A phenylalanine flanked by two glycines sits in a loop of our target, deoxyribose-phosphate aldolase from Clostridium botulinum. What does such a surface ask of an 84-residue minibinder? Every structure here is computed, and each mutation's effect is inferred from how a model rates the interface, with nothing measured.

Target: MNNAEILKHVDHTLLKPVATWDDIKKICDESIEYNTASICIPACYISRIHETYGDKINICTVVGFPLGYSSTEGKIAETKQALADGANEIDMVINISDVKNKAYDKVTEEIRALKEVVGNKILKVIIETCYLTEEEKIAMCKAVTEAGADYIKTSTGFGTGGATLEDIKLFKKHIGPNVKIKAAGGVSTVEDLNMFINEGCDRLGTSRAVGLLKGEETQGY

Starting binder: GLANLNALTAEDFERIRAAIQKGGKSGLEELLRELEAANPDGDDERIAAQIVIVKALIWKHDDGLLDNKDEMAEQLAFYQYLFQ

Here is the predicted structure of the unmutated complex.
């Protein structure tokens, strides 16, 4: 797969809490230059990005991120404000405690509530696989599917583990036909990028892809 | 994995912190080799948990999320907050 094809799958990500506008502007400029699928950035920058770049850029942000245990109403408010500011896509984190308490219907209803707010735009659901058993991952595949979400996403990047091929294969087996897969966390080499796309991921959340593929193209040495 | 991260003690976090100060990523890689050698069958719950944390710090550095020793130490402090 050539570099341009890979980069069309990339959500170009900067979520460090200390990110400045100059850092964010660089992410935006790179996304436009290299045609990434989106940028994924802190909600506090959405309005400024939208004012600066307009329709040239596809904006993703995060809600309930990274721990997931803010209230459903808190996540709804974050989602509404992000969309009003110009976000095109929302990555939410599930309530992991609800999973551990076997309250899978609560997780499903939270996802459904956020999908109602997002409407025809894209909702991606981070299940934070590093904290889940296989059985819990399967239950989340079902919850994401039943709730009508657009993507199941592996990881926040702030947890103790990231995307694995084992989990992508598990997702493929258990998600409904309308759910797509986003891999995030540990997607750090050209080999990783190709591996996850080839296994069936439609999106990759990474800060590294543009630098890796741009460096190969521009530096030559 | 599903290692019991609540098994980690303050001494375990200090061991990992010392490895960061010693050499950043290279210090963590050295510690990882020691921990894996000490737990070849995966049966020691505390060692297994330490391996998870050390691996997480290494891949976050490789992923570009943690650039230096101070950022690694801040992430470790966050893990200590979460699991202790």
């Amino acid at each position: 797969m050539n570099n341009a094809e890979i980069l069309k799958h990339v959500d170009h990500t900067l979520l460090k809490p200390v990110a400045t506008w100059d850092d964010i502007k660089k992410i935006c400029d790179e996304s436009i230059e290299y045609n990434t699928a989106s940028i994924c950035i802190p909600a506090c920058y959405i309005s400024r990005i939208h004012e600066t770049y307009g329709d040239k850029i596809n904006i993703c942000t995060v809600v309930g991120f990274p721990l997931g245990y803010s209230s459903t109403e808190g996540k709804i408010a974050e989602t509404k404000q992000a969309l009003a500011d110009g976000a095109n896509e929302i990555d939410m984190v599930i309530n992991i405690s609800d999973v551990k308490n076997k309250a899978y219907d609560k997780v499903t209803e939270e996802i459904r509530a956020l999908k109602e707010v997002v409407g025809n735009k894209i909702l991606k659901v981070i299940i934070e696989t590093c904290y889940l058993t296989e059985e819990e991952k399967i239950a989340m595949c079902k919850a994401v599917t039943e709730a009508g979400a657009d993507y199941i996403k592996t990881s926040t990047g702030f947890g103790t583990g990231g995307a694995t091929l084992e989990d992508i294969k598990l997702f493929k087996k258990h998600i409904g036909p309308n759910v797509k897969i986003k891999a995030a966390g540990g997607v750090s080499t050209v080999e990783d990028l190709n591996m996850f796309i080839n296994e069936g991921c439609d999106r990759l959340g990474t800060s590294r892809a543009v630098g890796l593929l741009k460096g190969e193209e521009t530096q030559g040495y | 994995g599903l290692a019991n991260l609540n098994a980690l003690t303050a001494e375990d976090f200090e061991r990992i912190r010392a490895a960061i100060q010693k050499g950043g990523k290279s210090g963590l890689e050295e510690l990882l080799r020691e921990l894996e050698a000490a737990n070849p069958d995966g049966d020691d719950e505390r060692i297994a948990a330490q391996i998870v944390i050390v691996k997480a710090l290494i891949w976050k550095h490789d992923d570009g999320l943690l650039d230096n020793k101070d950022e690694m130490a801040e992430q470790l402090a966050f893990y200590q907050y979460l699991f202790q």

Each variant is built on and compared with the reference, the best design so far. Mutations are always in the binder.

The starting binder has no reliable placement on the target, so its residues have no assignable contacts. What does L2N do in its opening loop?

Result: The prediction is equally poor. Exchanging leucine for a polar amide leaves the binder unplaced, and the start remains the reference.

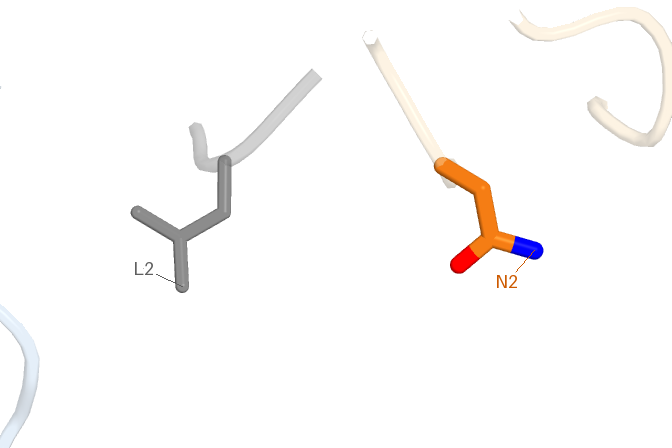
L2N, with the old binder laid onto the new pose, the old side chain gray and the new orange; target residues, otherwise blue, are too distant to draw. Each close-up shows one of several predicted models, with close polar atoms joined by dashes; the text goes by what most predictions agree on, which may be fewer bonds.

What about L5K+K60V+D67Y, which alters two loop positions and a lysine in helix 3, all without known partners?

Result: Computed binding is no better. There is still no dependable interface to interpret, and the mutations are dropped.

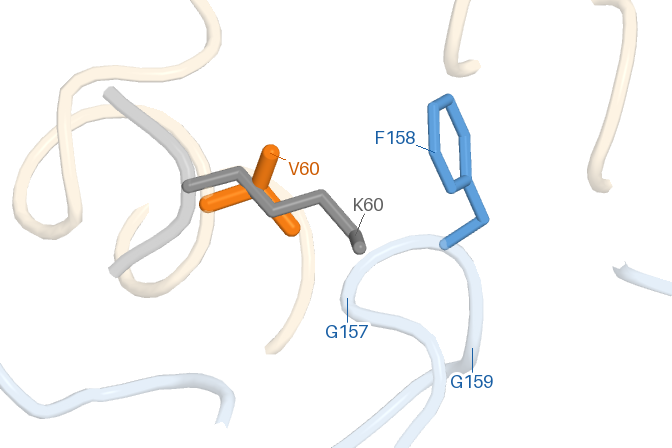
K60V beside target G157, G159 and F158.

Do glutamines make a difference in G64Q+E71Q+Y79Q, with one in a loop and two in helix 4 of the unplaced binder?

Result: This variant fares as poorly as the start. It settles nowhere convincing, so the reference stands.

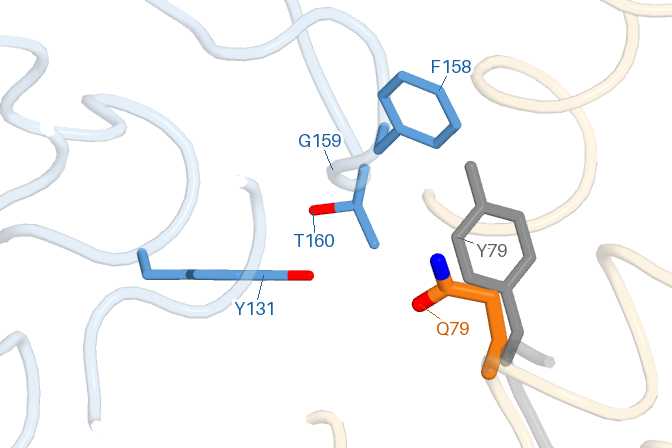
Y79Q with target Y131, F158, G159 and T160.

E14D+W59R+Q75F shortens an acid in helix 1, puts a charge in helix 3 and adds a ring to helix 4. With no earlier contacts to go on, what would you expect?

Result: Computed binding goes up, and this becomes the reference. The binder now has a definite position, with F75 against target F158 and R59 grazing target T160 and G161; D14 makes no lasting contact. The pairing of two hydrophobic rings plausibly helps, though no mutation is tested alone.

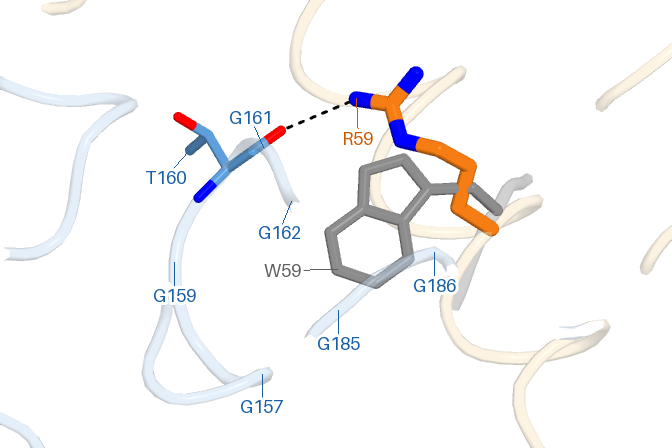
W59R among target G157, G159 to G162, G185 and G186.

Binder A18 and Q21 in helix 1 and Q80 in helix 4 have no regular partner on the target. Does A18Q+Q21R+Q80E matter?

Result: The prediction hardly moves. The new side chains also stay out of the interface, which probably explains why, and none is kept.

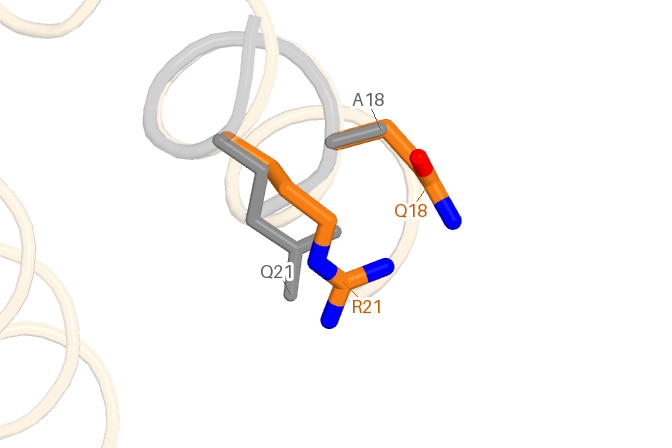
A18Q and Q21R, with no target residue near enough to show.

And G1S, at the binder's first residue, where glycine has no consistent contact with the target?

Result: Expected affinity is about the same. S1 stays free, and although binder H61, D67 and N68 now lean on target Y221, those contacts bring no evident benefit. Glycine stays.

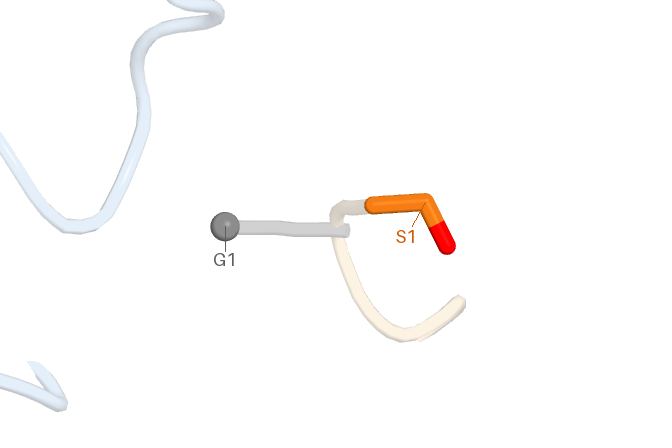
G1S, with the old binder superimposed on the new pose and no target residue in range.

Binder F83, in helix 4, rests against target Y131 and T160. What follows from F83L, which keeps the position hydrophobic?

Result: Computed binding falls steeply, and the binder loses its reliable placement. This single mutation suggests that leucine lacks the reach or flat face that an aromatic ring offers these two target residues. F83 is retained.

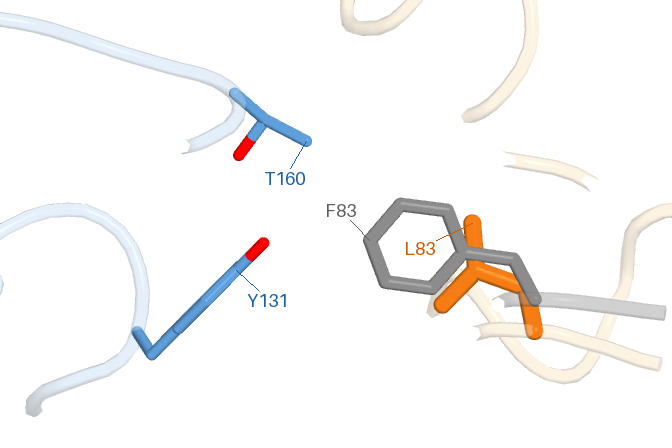
F83L next to target Y131 and T160.

In helix 3, binder V52 and A56 touch target T160, while D63 lies against target G186 and hydrogen-bonds to its backbone. The backbone of D63 also bonds to target S207. How does V52L+A56H+D63E fare?

Result: It comes out far behind in the prediction, with no trustworthy complex, and is discarded. All three side chains grow, so crowding is a reasonable guess, but the blame cannot be apportioned.

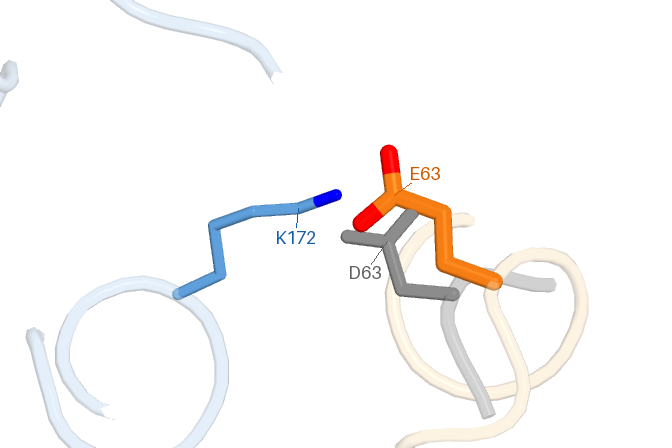
D63E with target K172, the old binder laid onto the new pose.

Binder R59 grazes target T160 and G161. K60 touches target F158 and hydrogen-bonds to the target backbone at G157 and G159; Y79 bonds to it at F158 and G159 and touches target T160. What happens with R59K+K60N+Y79H?

Result: This is a much poorer predicted binder, with no dependable position, and the reference holds. The shorter side chains may no longer fit along the target loop, although their separate effects are unknown.

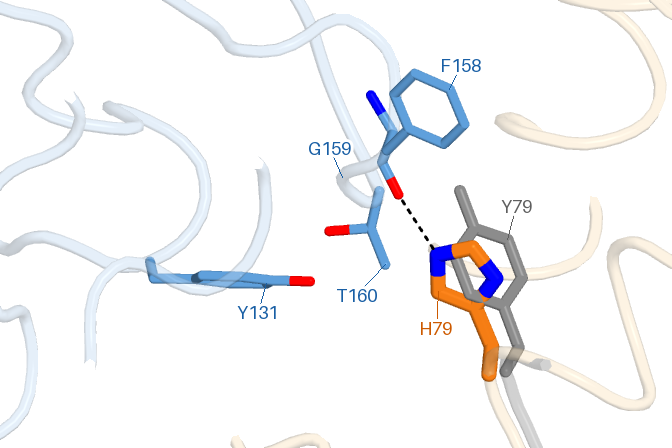
Y79H alongside target Y131, F158, G159 and T160.

K60S+F75S+Y79L replaces the same two partners of the target backbone, together with the ring lying on target F158. Where does that leave the design?

Result: Far below the reference by the score, and again without a credible placement. Removing two rings from helix 4 probably strips away packing surface, though K60S may contribute. Nothing is carried forward.

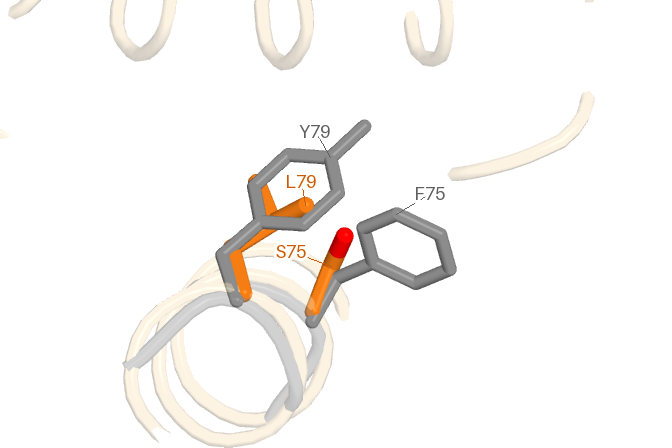
Y79L and F75S, with the old binder overlaid on the new pose and no target residue close enough to draw.

Binder E34 in helix 2 has no steady partner, R59 skims target T160 and G161, and F75 meets target F158. What do you predict for E34Q+R59W+F75Y?

Result: Computed binding is roughly level, so the reference stays. W59 spreads over target G157, G161, G162, G185 and G186, while Q34 remains free. Y75 keeps the packing on target F158 and hydrogen-bonds to its backbone, as Y79 loses its own bond there. The backbone of binder H61 also bonds to target R208, and F78 meets target L67. Since the original tryptophan can return, the ring at 75 looks the likelier source of the earlier gain.

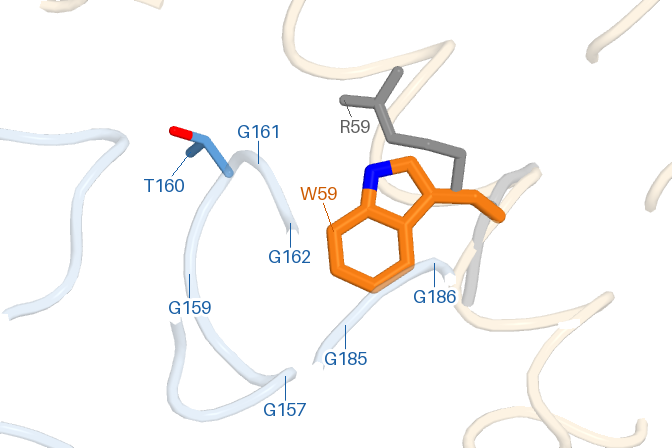
R59W amid target G157, G159 to G162, G185 and G186.

What if G1L+R59Q+D63N changes the unengaged first residue and neutralizes both R59, near target T160 and G161, and D63, bonded to target G186 and S207?

Result: There is little change in predicted affinity, and the variant is not adopted. Q59 and N63 both touch target G186, and L1 finds no partner. N63 hydrogen-bonds to target S188 in place of G186 and keeps its backbone bond to target S207. Neither charge appears essential.

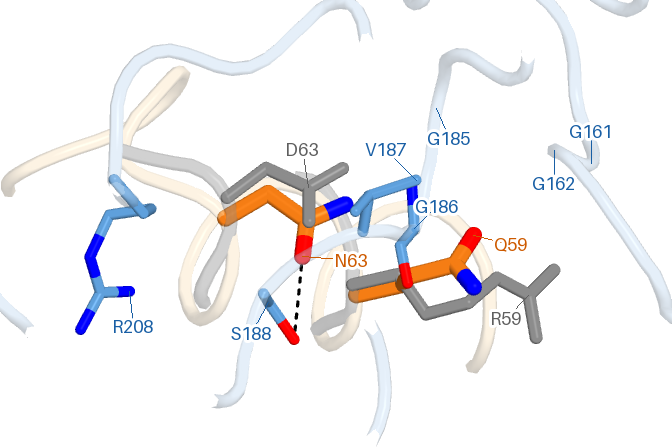
D63N and R59Q near target G185, G186, S188 and R208.

Binder D43, in a loop, makes no persistent contact. Loop residue L65 brushes target K16, G157 and F158, and F78 in helix 4 brushes target L67 and F158. What comes of D43K+L65M+F78Y?

Result: The variant comes out ahead in the prediction and becomes the reference. M65 settles against target G157 and F158, and its backbone hydrogen-bonds to target K16. Y78 only skims target P66, L67 and F158, and K43 remains free. Flexible methionine may fit better than branched leucine, but its contribution is not isolated.

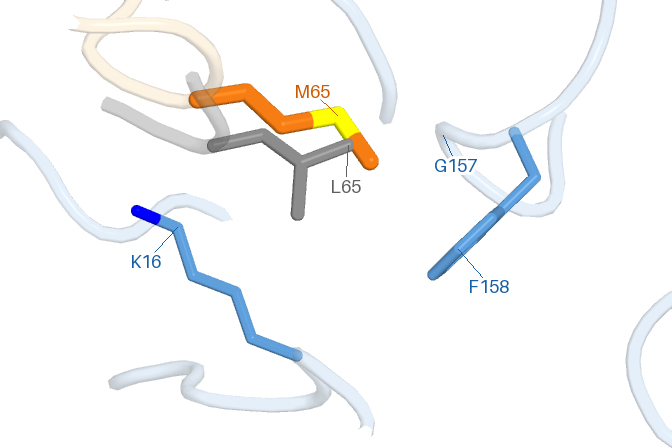
L65M with target K16, G157 and F158.

Binder Y79 now hydrogen-bonds to the backbone of target G159 and rests on target T160. What does Y79F do by removing its hydroxyl?

Result: The mutation is expected to enhance affinity, and it joins the reference. F79 lies against target G159 and T160, while binder K60 loses its packing on target F158. Glycine leaves the backbone accessible, so close contact with a plain ring may be worth more than a hydroxyl that must shed water to bond.

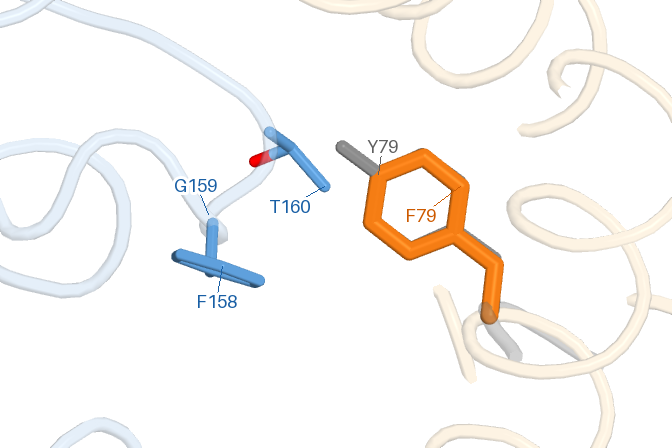
Y79F beside target F158, G159 and T160.

Binder L2 lies on target Y131, L132 and T133, K60 bonds to the target backbone at G157 and G159, and F83 touches target Y131 and T160. How does L2N+K60L+F83Y compare?

Result: It roughly ties by the score and is not kept. N2 only grazes target K100 and Y131 to T133, and L60 scarcely reaches target G157. However, Y83 hydrogen-bonds to target Y131 and still touches T160, while binder R59 bonds to the target backbone at G157 and G159 and meets G161. Arginine may be standing in for the missing lysine.

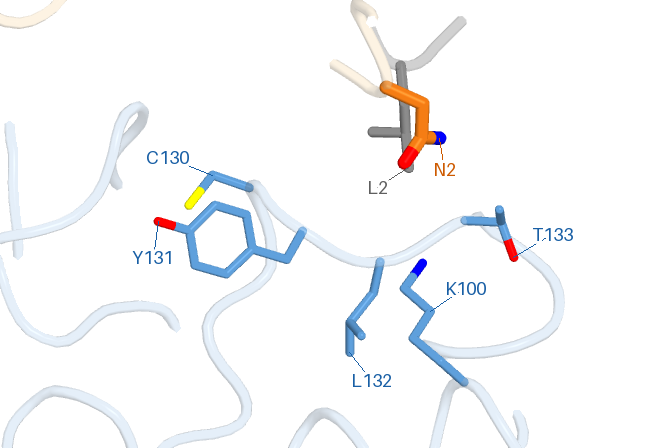
L2N near target K100, C130, Y131, L132 and T133.

What does L2F do, placing a ring where leucine meets target Y131, L132 and T133?

Result: Computed binding dips slightly, so leucine stays. F2 touches the same residues, and binder R59 gains a hydrogen bond to the backbone of target T160. These contacts do not explain the small decline.

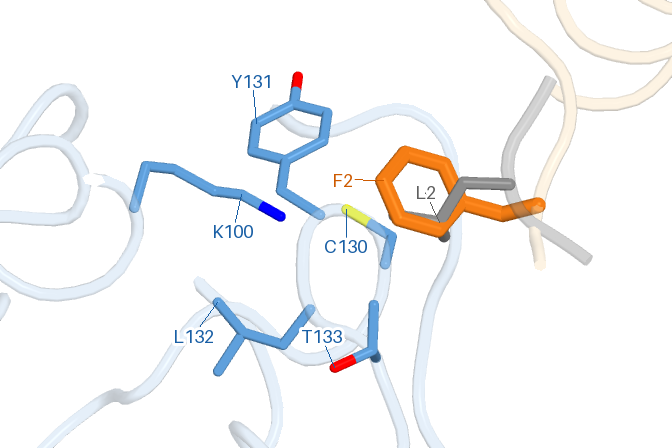
L2F with target K100, C130, Y131, L132 and T133.

Binder loop residues N39 and L66 have no stable target contacts, while L82 in helix 4 rests on target L67. What is your guess for N39D+L66V+L82V?

Result: The combination is expected to reduce affinity and is set aside. V82 still meets target L67, and D39 and V66 remain free. Binder K60 regains contact with target F158, but M65 loses its backbone bond to target K16. Valine at 66 might reshape the loop next to M65, though either other mutation could be responsible.

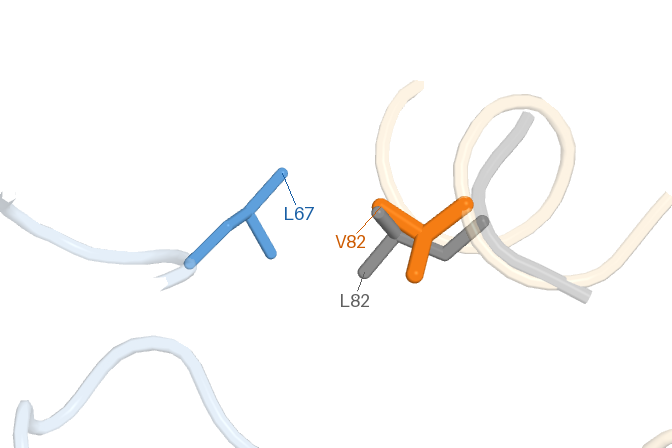
L82V beside target L67.

The best design overall is therefore the reference established by Y79F, carrying E14D+D43K+W59R+L65M+Q75F+F78Y+Y79F. It is a far better predicted binder than the start, although its interface is modelled with only moderate confidence.

Final binder: GLANLNALTAEDFDRIRAAIQKGGKSGLEELLRELEAANPDGKDERIAAQIVIVKALIRKHDDGMLDNKDEMAEFLAYFQYLFQ

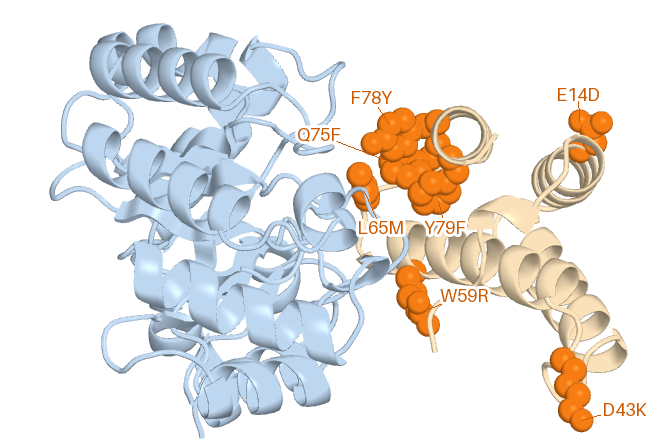
The whole final complex, with the target pale blue, the binder pale orange and side chains that differ from the start as orange spheres.

So what does this target want? The predictions favor a row of aromatic rings on binder helix 4: position 75 against target F158, 79 against target G159 and T160, and 83 against target Y131 and T160. Single mutations support phenylalanine over tyrosine at 79 and strongly over leucine at 83. Tyrosine is tolerated at 75 and 83, at least alongside other changes.

On helix 3, the favored design sets compact V52 and A56 against target T160 and offers polar partners to the target backbone, K60 for G157 and G159 and D63 for G186. Both polar positions allow some substitution where other hydrogen bonds form. Around this core, binder M65 touches target F158 and bonds through its backbone to target K16, which also forms a salt bridge with binder D67. The backbone of D62 bonds to target R208, while binder L2 covers target Y131 to T133 and L82 covers target L67.

The predictions argue against giving up the six-membered rings at 75, 79 and 83, against enlarging 52, 56 and 63 together, against the N39D+L66V+L82V combination and, mildly, against phenylalanine at 2. Above all, they favor a close aromatic fit around the target's glycine-rich loop, even where it costs a hydrogen bond.